# Side-chain replacements in a minibinder against a putative metallopeptidase

The target was a putative metallopeptidase from *Synergistes jonesii*, possibly a single domain of it.

Target sequence: MTNKSSEYDYKIISDGALSLANALVFKYGELRHINPGAIIFVENHASRDKKNKLAKITKISAKWRDILWQKGAPSYFYMIEFYHRSCKELSETQKTALLYRELRRIGPEGDVHEPDTSDWYDLIEKLGHKWSDPDSVCPDLLKEDLHK

Starting binder: SREEVRREVFNAAADELEEEDDLDVSAFREVLRSDDPDEIYGELDELEDEADARGVDIGEFVVAVILLV

Folding the sequences together gives this model.
Amino acid sequence: MTNKSSEYDYKIISDGALSLANALVFKYGELRHINPGAIIFVENHASRDKKNKLAKITKISAKWRDILWQKGAPSYFYMIEFYHRSCKELSETQKTALLYRELRRIGPEGDVHEPDTSDWYDLIEKLGHKWSDPDSVCPDLLKEDLHK
Amino acid sequence: SREEVRREVFNAAADELEEEDDLDVSAFREVLRSDDPDEIYGELDELEDEADARGVDIGEFVVAVILLV
């Protein structure tokens, strides 16, 4: 029971994820309206099994931001949650593409939108529909241009 | 106390999820009595799975639990 807590947890990963998110928003114009500092990045280690998705994004309402602020917690506008057991076989370049996918869901108006299909069309067009499969070769979006 | 305030916030939020989204929050309420982070996080993930199956996003609640536990 006690040893379980270190492995079955919700982990805040903002230190590493923030650096990566900042690099992406600097490079890609469609992300330039996004402030990564307003996002809490979380890795869900609590799931016992793989989920049928890799990540999710949630917009945090003003009501909840106010509640959290009154309780002394930091104020965030969004959460991006990664499911550790679903993501653990992904390469670093695949994790970069996954973060791009979730960030892209934040529209210029601040609302969260669904991708064109189950994924963004230009991700599929450039990287292939299996880009998140563990054996897939996925280019580093920070070194290569998704739109070129 | 900090723990008492935390439980009040979580129970009020759970009431809202039950009333507005018709989620079964009974297991989550029980682990709040134990105040065991491992049990709280485990039931939070289970509740997240139930919400996902119903097309309900409880990410705001997830953030609240993470930041206040």

All structures and effects described here were computed by comparing predicted interfaces, and none was measured.

## Variant 1: D38A, Y41N, D52E

In binder helix 3, D38 grazed target Y8, Y41 lay against target D9 and Y10, and D52 formed salt bridges with target K53 and K56.

The variant was predicted to bind more weakly, so the starting design remained the parent. A38 met target S5, but N41 kept only Y10 and E52 only K53. Binder D45 and E48 also lost hydrogen bonds to target Y10. Removing the aromatic ring and lengthening the acid may both have loosened this helix.

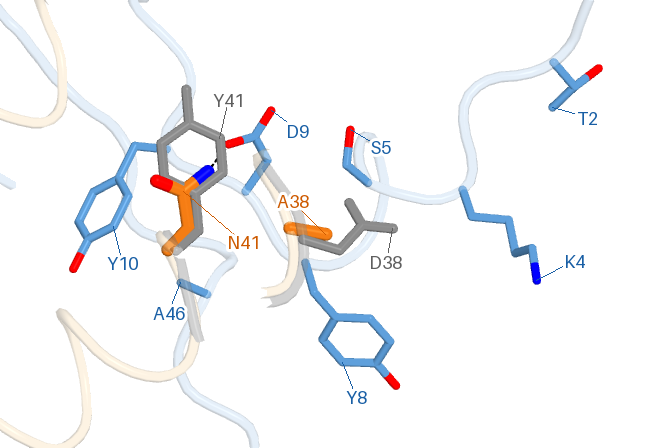
Y41N and D38A near target S5, Y8, D9 and Y10, with old side chains gray, new ones orange and target residues blue. The close-ups each come from a single predicted structure, whose polar contacts are dashed; the text goes by what most predictions agree on, which may be fewer bonds.

## Variant 2: G59E, L67I, L68M

In binder helix 4, G59 sat at the edge of target K56, T58 and M79. Binder L67 contacted target I40, A73 and Y76, and binder L68 met the target's own L68.

These replacements were predicted to impair binding severely and were dropped. No reliable complex emerged, leaving the cause open, though glutamate may need more room than the glycine site offers.

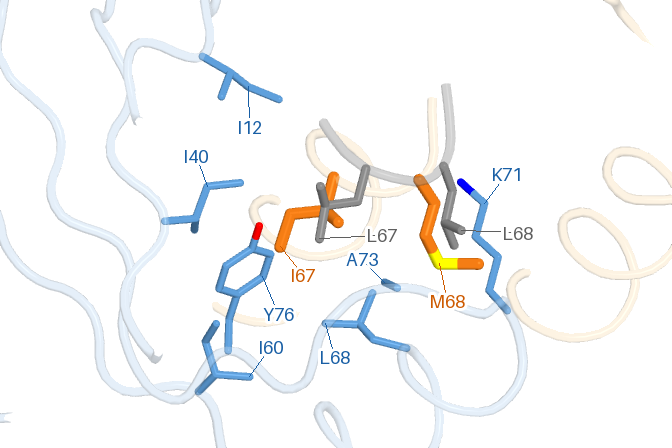
L67I and L68M with target I40, L68, A73 and Y76.

## Variant 3: G42R, D45A, F61Y

Binder G42 (helix 3) and F61 (helix 4) had no lasting target contacts. D45, in helix 3, hydrogen-bonded to target N44, S47 and the Y10 backbone, touched A46 and paired with K51.

This design was expected to be a stronger binder and became the parent. R42 brushed target Y8, A45 rested on Y10 and A46, and Y61 reached W64. In helix 1, binder E16 gained packing and a hydrogen bond with target W64, and E8 a salt bridge with K71. Better coverage of the tryptophan may have outweighed the lost polar bonds, but no single replacement could be credited.

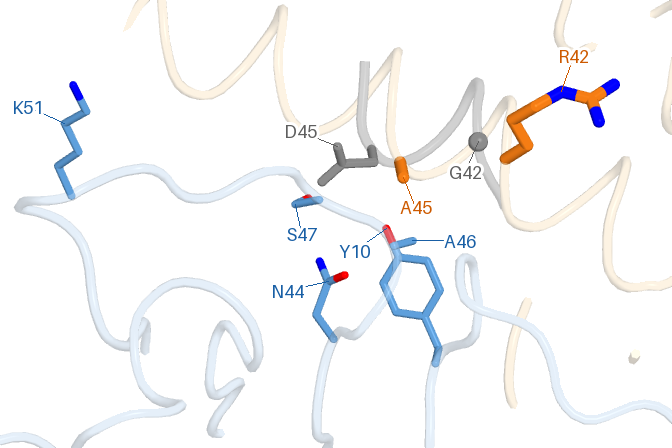
D45A and G42R with target Y10, N44, A46, S47 and K51.

## Variant 4: D38L, D52V, D57H

Binder D38 now hydrogen-bonded to target S6, while D52 engaged target K53, K56 and Y83. D57, in the loop before helix 4, paired with target K56 and hydrogen-bonded to T58.

Binding was predicted to be much weaker, and the parent stood. L38 touched target S6 and E7, V52 merely leaned on K53, and H57 found no stable partner. The contacts just gained by binder E8 and E16 vanished. Stripping both aspartates from a lysine-rich patch was a plausible cause.

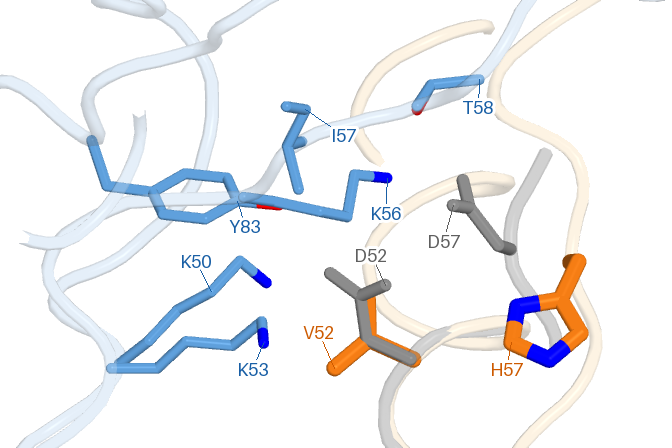
D52V and D57H with target K53, K56, T58 and Y83.

## Variant 5: E48M, D57Q, L67W

Binder E48, in helix 3, hydrogen-bonded to target Y10, N44 and Y83 and paired with K56, despite the nearby acidic E81. D57 held target K56 and T58, and L67 nestled among target I40, A73, P74 and Y76.

Expected to be a far weaker binder, this variant was discarded. It could not be placed confidently on the target. Charge pairing with K56 would have suffered, and tryptophan may have overfilled the leucine's site.

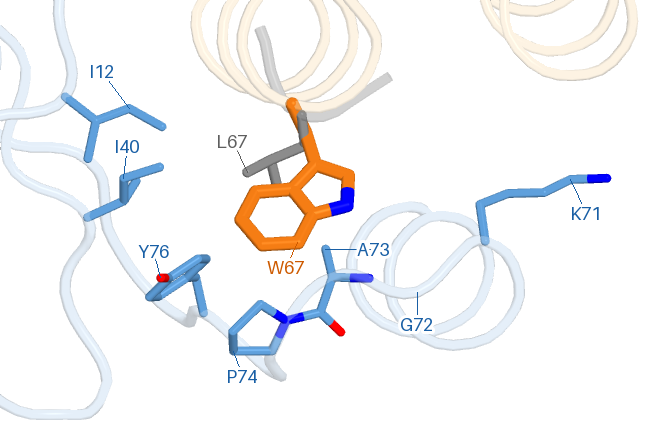
L67W with target I40, A73, P74 and Y76.

## Variant 6: V5Q, Y41S, Y61M, L67I

Binder V5, in helix 1, touched target K71. Y41 covered target Y8, D9 and Y10, Y61 lay on W64, and L67 occupied the site between I40 and Y76.

The set was predicted to impair binding and was not kept. Q5 hydrogen-bonded to target K71, but binder E8 and V9 lost that lysine. S41 retained only target D9, M61 disengaged, and I67 traded target I40 and P74 for L68. Reduced aromatic packing probably contributed.

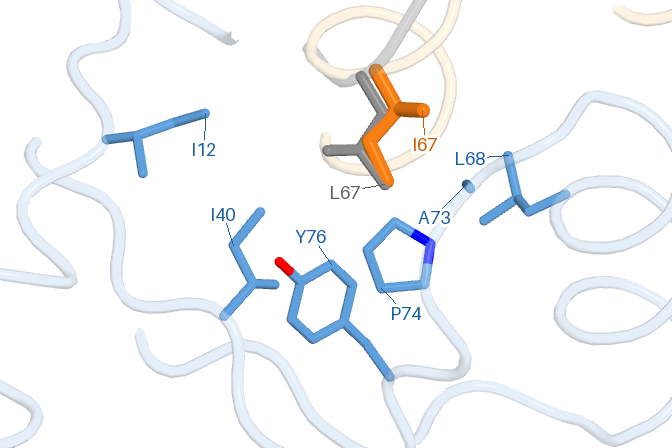
L67I with target I40, L68, A73, P74 and Y76.

## Variant 7: L44I, A45V, D52Q, I66A

Binder L44 and A45 (helix 3) both touched target Y10, with A45 also meeting A46. D52 bound target K53, K56 and Y83, and I66 (helix 4) contacted target Y10, I12 and V42.

The variant was predicted to bind far more weakly and was rejected. Its position on the target was unresolved. Reshaping the surface facing Y10 while neutralizing D52 could have disturbed hydrophobic and charged contacts together.

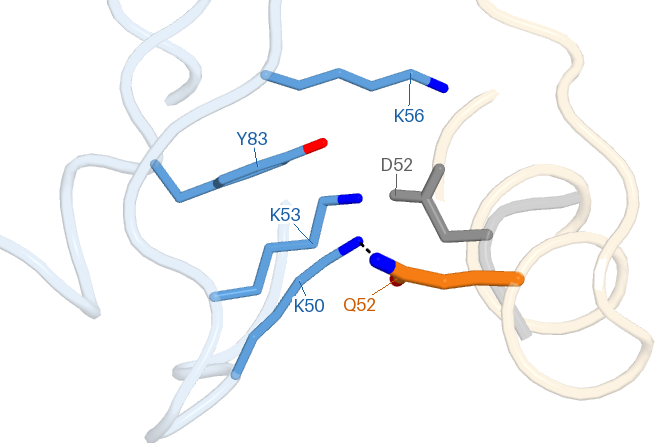
D52Q with target K50, K53, K56 and Y83.

## Variant 8: E16F, E60M, I66M

Binder E16 paired with target K63 and bonded to W64. E60, in helix 4, lay against target I60 and W64 and hydrogen-bonded to S61, while I66 touched Y10, I12 and V42.

A much weaker binder was expected, so the parent was retained. F16 lost contact and M60 kept only target W64. M66 added target K11, but binder V63 left target I40. The rim around W64 seemed to need polar partners, which neither phenylalanine nor methionine supplies.

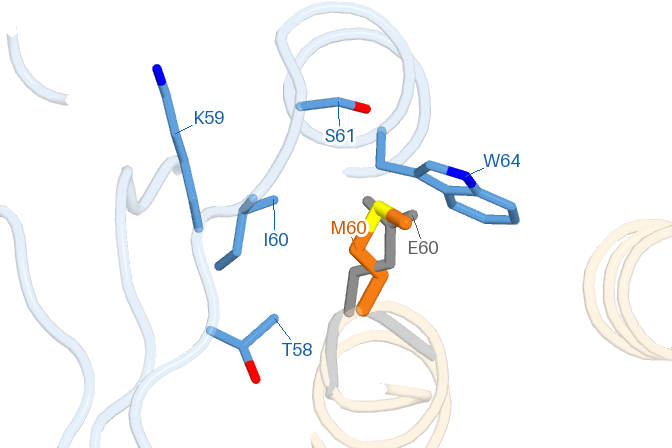
E60M with target I60, S61 and W64.

## Variant 9: D36Q, V62Y, A64L

Binder D36, in the loop before helix 3, skimmed target K4. In helix 4, V62 contacted target Y10 and M79, and A64 contacted target W64 and L68.

The combination was predicted to impair binding sharply and was set aside. Q36 was unengaged, Y62 kept only target Y10, and L64 retained alanine's partners. Binder D49 gained a salt bridge with target R48, but L44 and A45 lost target Y10, suggesting that added bulk had displaced helix 3.

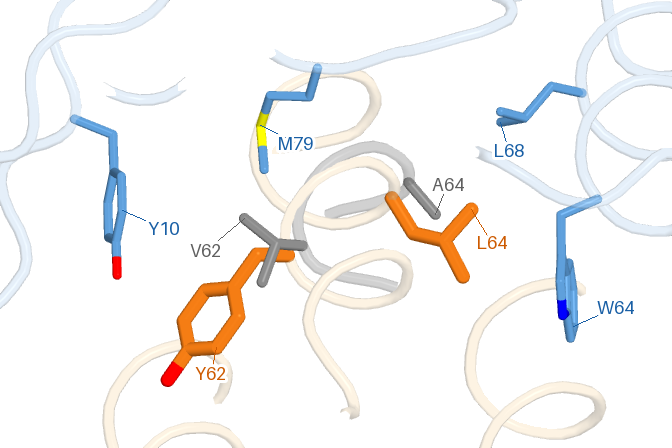
A64L and V62Y with target Y10, W64, L68 and M79.

## Variant 10: E8K, V9A, D52M

In binder helix 1, E8 paired with target K71, and V9 touched both K71 and W64. D52 again held target K53, K56 and Y83.

This design was predicted to bind much more weakly and went no further. K8 had no lasting partner, A9 scarcely reached target W64, and binder E16 lost its hold on that ring. M52 lay against target K50, K53 and Y83. Poorer charge matching and a thinner cover over W64 were likely costs.

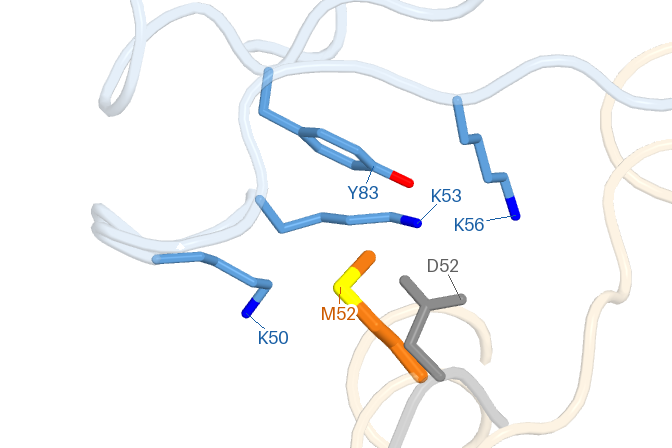
D52M with target K50, K53, K56 and Y83.

## Variant 11: D36Y, I58F, E60D

Binder loop residues D36 and I58 lightly touched target K4 and K56, respectively. E60 spanned target I60, S61 and W64.

The replacements were predicted to impair binding greatly and were abandoned. No dependable binding geometry was found. Aspartate keeps glutamate's charge but might fall short of S61, and the new rings might have strained the loops.

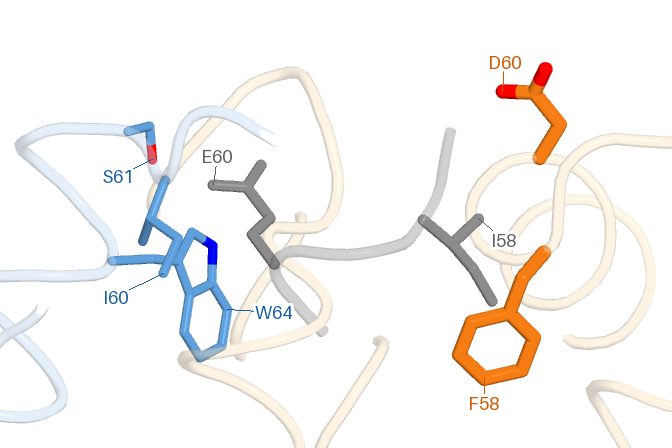
E60D and I58F, overlaid on the parent's pose, with target I60, S61 and W64.

## Variant 12: D57S, G59T, V62L, L68M

Binder D57 bound target K56 and T58, with G59 just alongside. V62 touched target Y10 and M79, and binder L68 touched target L68.

The variant was expected to be a far weaker binder, leaving the parent unchanged. Its placement was too uncertain to assign contacts. Losing the K56 salt bridge and crowding the start of helix 4 were possible explanations.

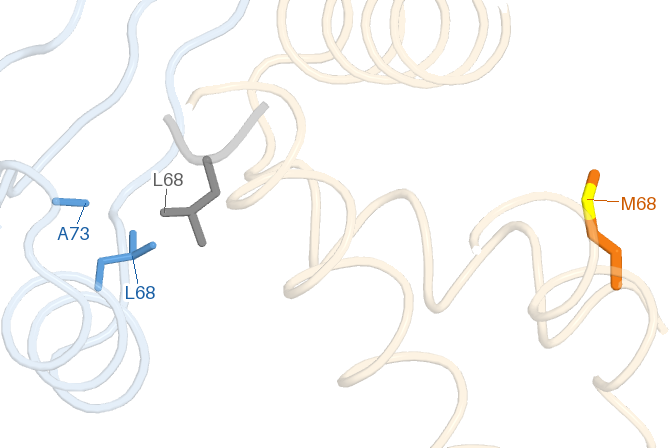
L68M, overlaid on the parent's pose, with target L68 and A73.

## Variant 13: D38Q, G59S, A64F

Binder D38 hydrogen-bonded to target S6, G59 bordered target K56, T58 and M79, and A64 faced target W64 and L68.

Much weaker binding was predicted, and the set was dropped. Q38 hydrogen-bonded to target E7 and D9, S59 bonded to K56, and F64 kept alanine's partners. However, binder E48 lost target K56 and Y83, and A13 lost W64. Larger side chains at 59 and 64 may have pushed established contacts apart.

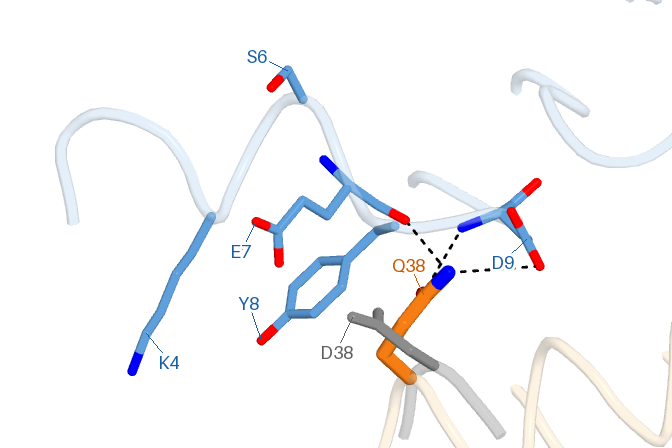
D38Q with target S6, E7, Y8 and D9.

## Variant 14: E8R, I58N, I66Q

Binder E8 formed a salt bridge with target K71, I58 grazed target K56, and I66 covered target Y10, I12 and V42.

Predicted to bind far more weakly, this variant was also discarded. R8 made no lasting contact and Q66 kept only target Y10. N58 hydrogen-bonded to target K56, but binder D57 lost its salt bridge there. A positive charge facing K71 and an amide on a hydrophobic patch both appeared poorly matched.

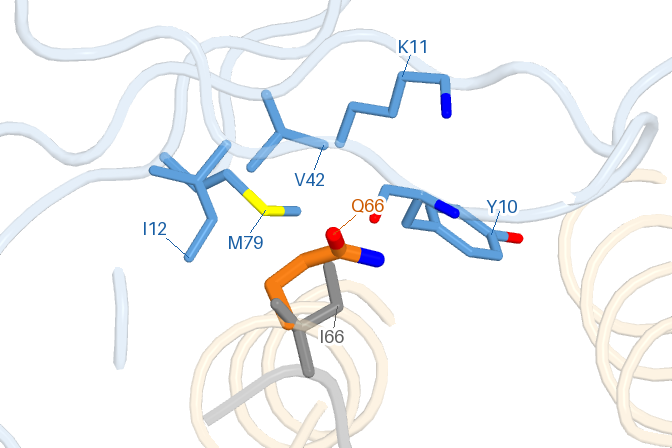
I66Q with target Y10, I12 and V42.

## Variant 15: A12L, P37L, D38A, I66L

Binder A12, in helix 1, only just reached target W64, and P37, in helix 3, had no regular partner. D38 bonded to target S6, and I66 touched Y10, I12 and V42.

The variant was predicted to bind more tightly and became the parent. L12 settled on target W64, A38 met S5, and L66 kept Y10 and V42. L37 touched target N3 and made a backbone hydrogen bond with T2. Binder R6, D35 and D36 also engaged target M1, T2 and K4, respectively.

Unlike proline, leucine has a backbone NH, which may have helped recruit the target's N-terminus. Credit remained shared, and D38A had also appeared in variant 1, where predicted binding fell.

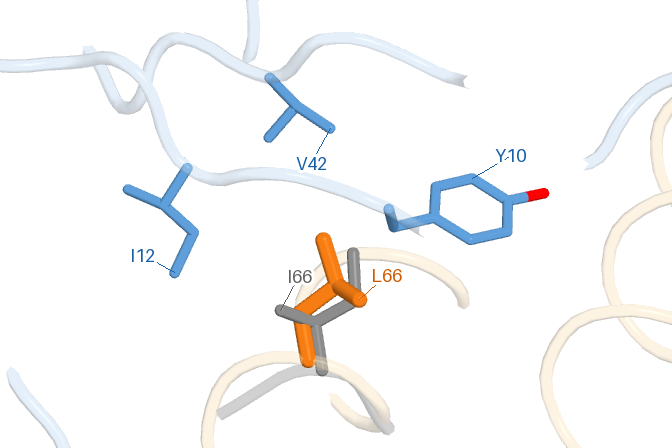
I66L with target Y10, I12 and V42.

## Variant 16: A38V, I40A, E60P

In binder helix 3, A38 touched target S5 and I40 touched target M1. E60 contacted target I60, S61 and W64.

These replacements were predicted to impair binding severely and were not adopted. V38 only skimmed target Y8, A40 lost contact, and binder R6 and D35 released target M1 and T2. P60 lay against target T58, I60 and W64 without bonding to S61. Both the N-terminal grip and the polar rim appeared to have loosened.

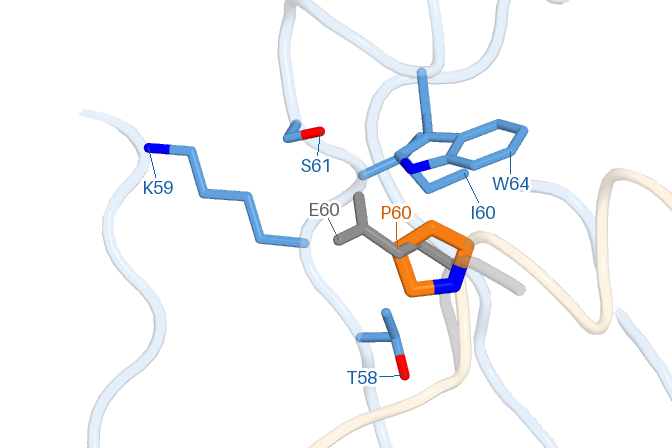
E60P with target T58, I60, S61 and W64.

## Variant 17: V9A, D35P, E60D, A64D

Binder V9 touched target W64 and K71, and loop residue D35 made backbone hydrogen bonds with target T2. E60 bonded to target S61, and A64 faced target W64 and L68.

A far weaker binder was expected, and the parent stayed. The complex could not be modelled with confidence. Proline may have disrupted backbone pairing with T2, while D64 would have put a charge against hydrophobic side chains.

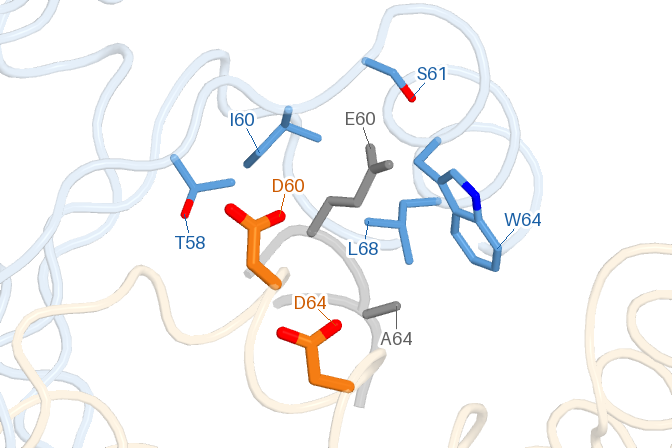
E60D and A64D, overlaid on the parent's pose, with target I60, S61, W64 and L68.

## What the target wants from a binder

Variant 15 was the best design, carrying A12L, P37L, D38A, G42R, D45A, F61Y and I66L. It was predicted to bind much more tightly than the starting design, with a confidently modelled interface.

Final binder: SREEVRREVFNLAADELEEEDDLDVSAFREVLRSDDLAEIYRELAELEDEADARGVDIGEYVVAVLLLV

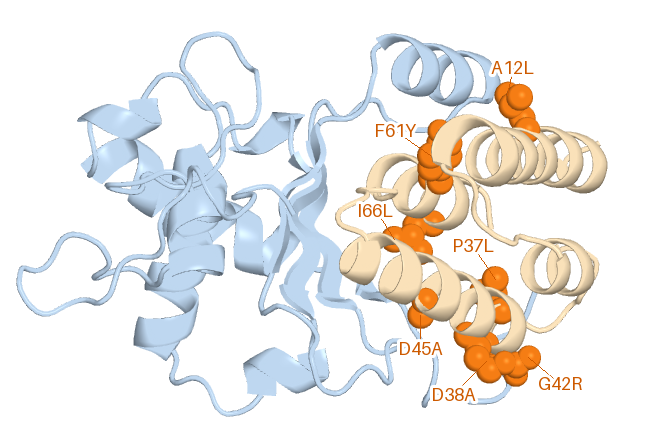
The final complex, with the target pale blue, the binder pale orange and side chains that differ from the start as orange spheres.

Replacements were always made in groups, so preferences at single positions are inferences. The predictions favored covering target W64 with binder V9, L12, A13, Y61 and a small A64. They favored surrounding target Y10 with binder Y41, L44, A45, V62 and leucine or isoleucine at 66. Binder V63 and L67 supplied aliphatic packing around target I40.

Around these patches, the predictions favored acids: binder E48, D52 and D57 for target K56, E8 for K71, E16 for K63, and E60 for hydrogen bonds to S61. The final design also paired the backbone of binder residues 35 to 37 with the target's N-terminus.

The predictions argued against neutralizing or reversing those acids, enlarging binder G59, V62 or A64, shrinking Y41, and putting polar side chains at 64 or 66. New hydrogen bonds did not rescue variants that gave up established packing and salt bridges.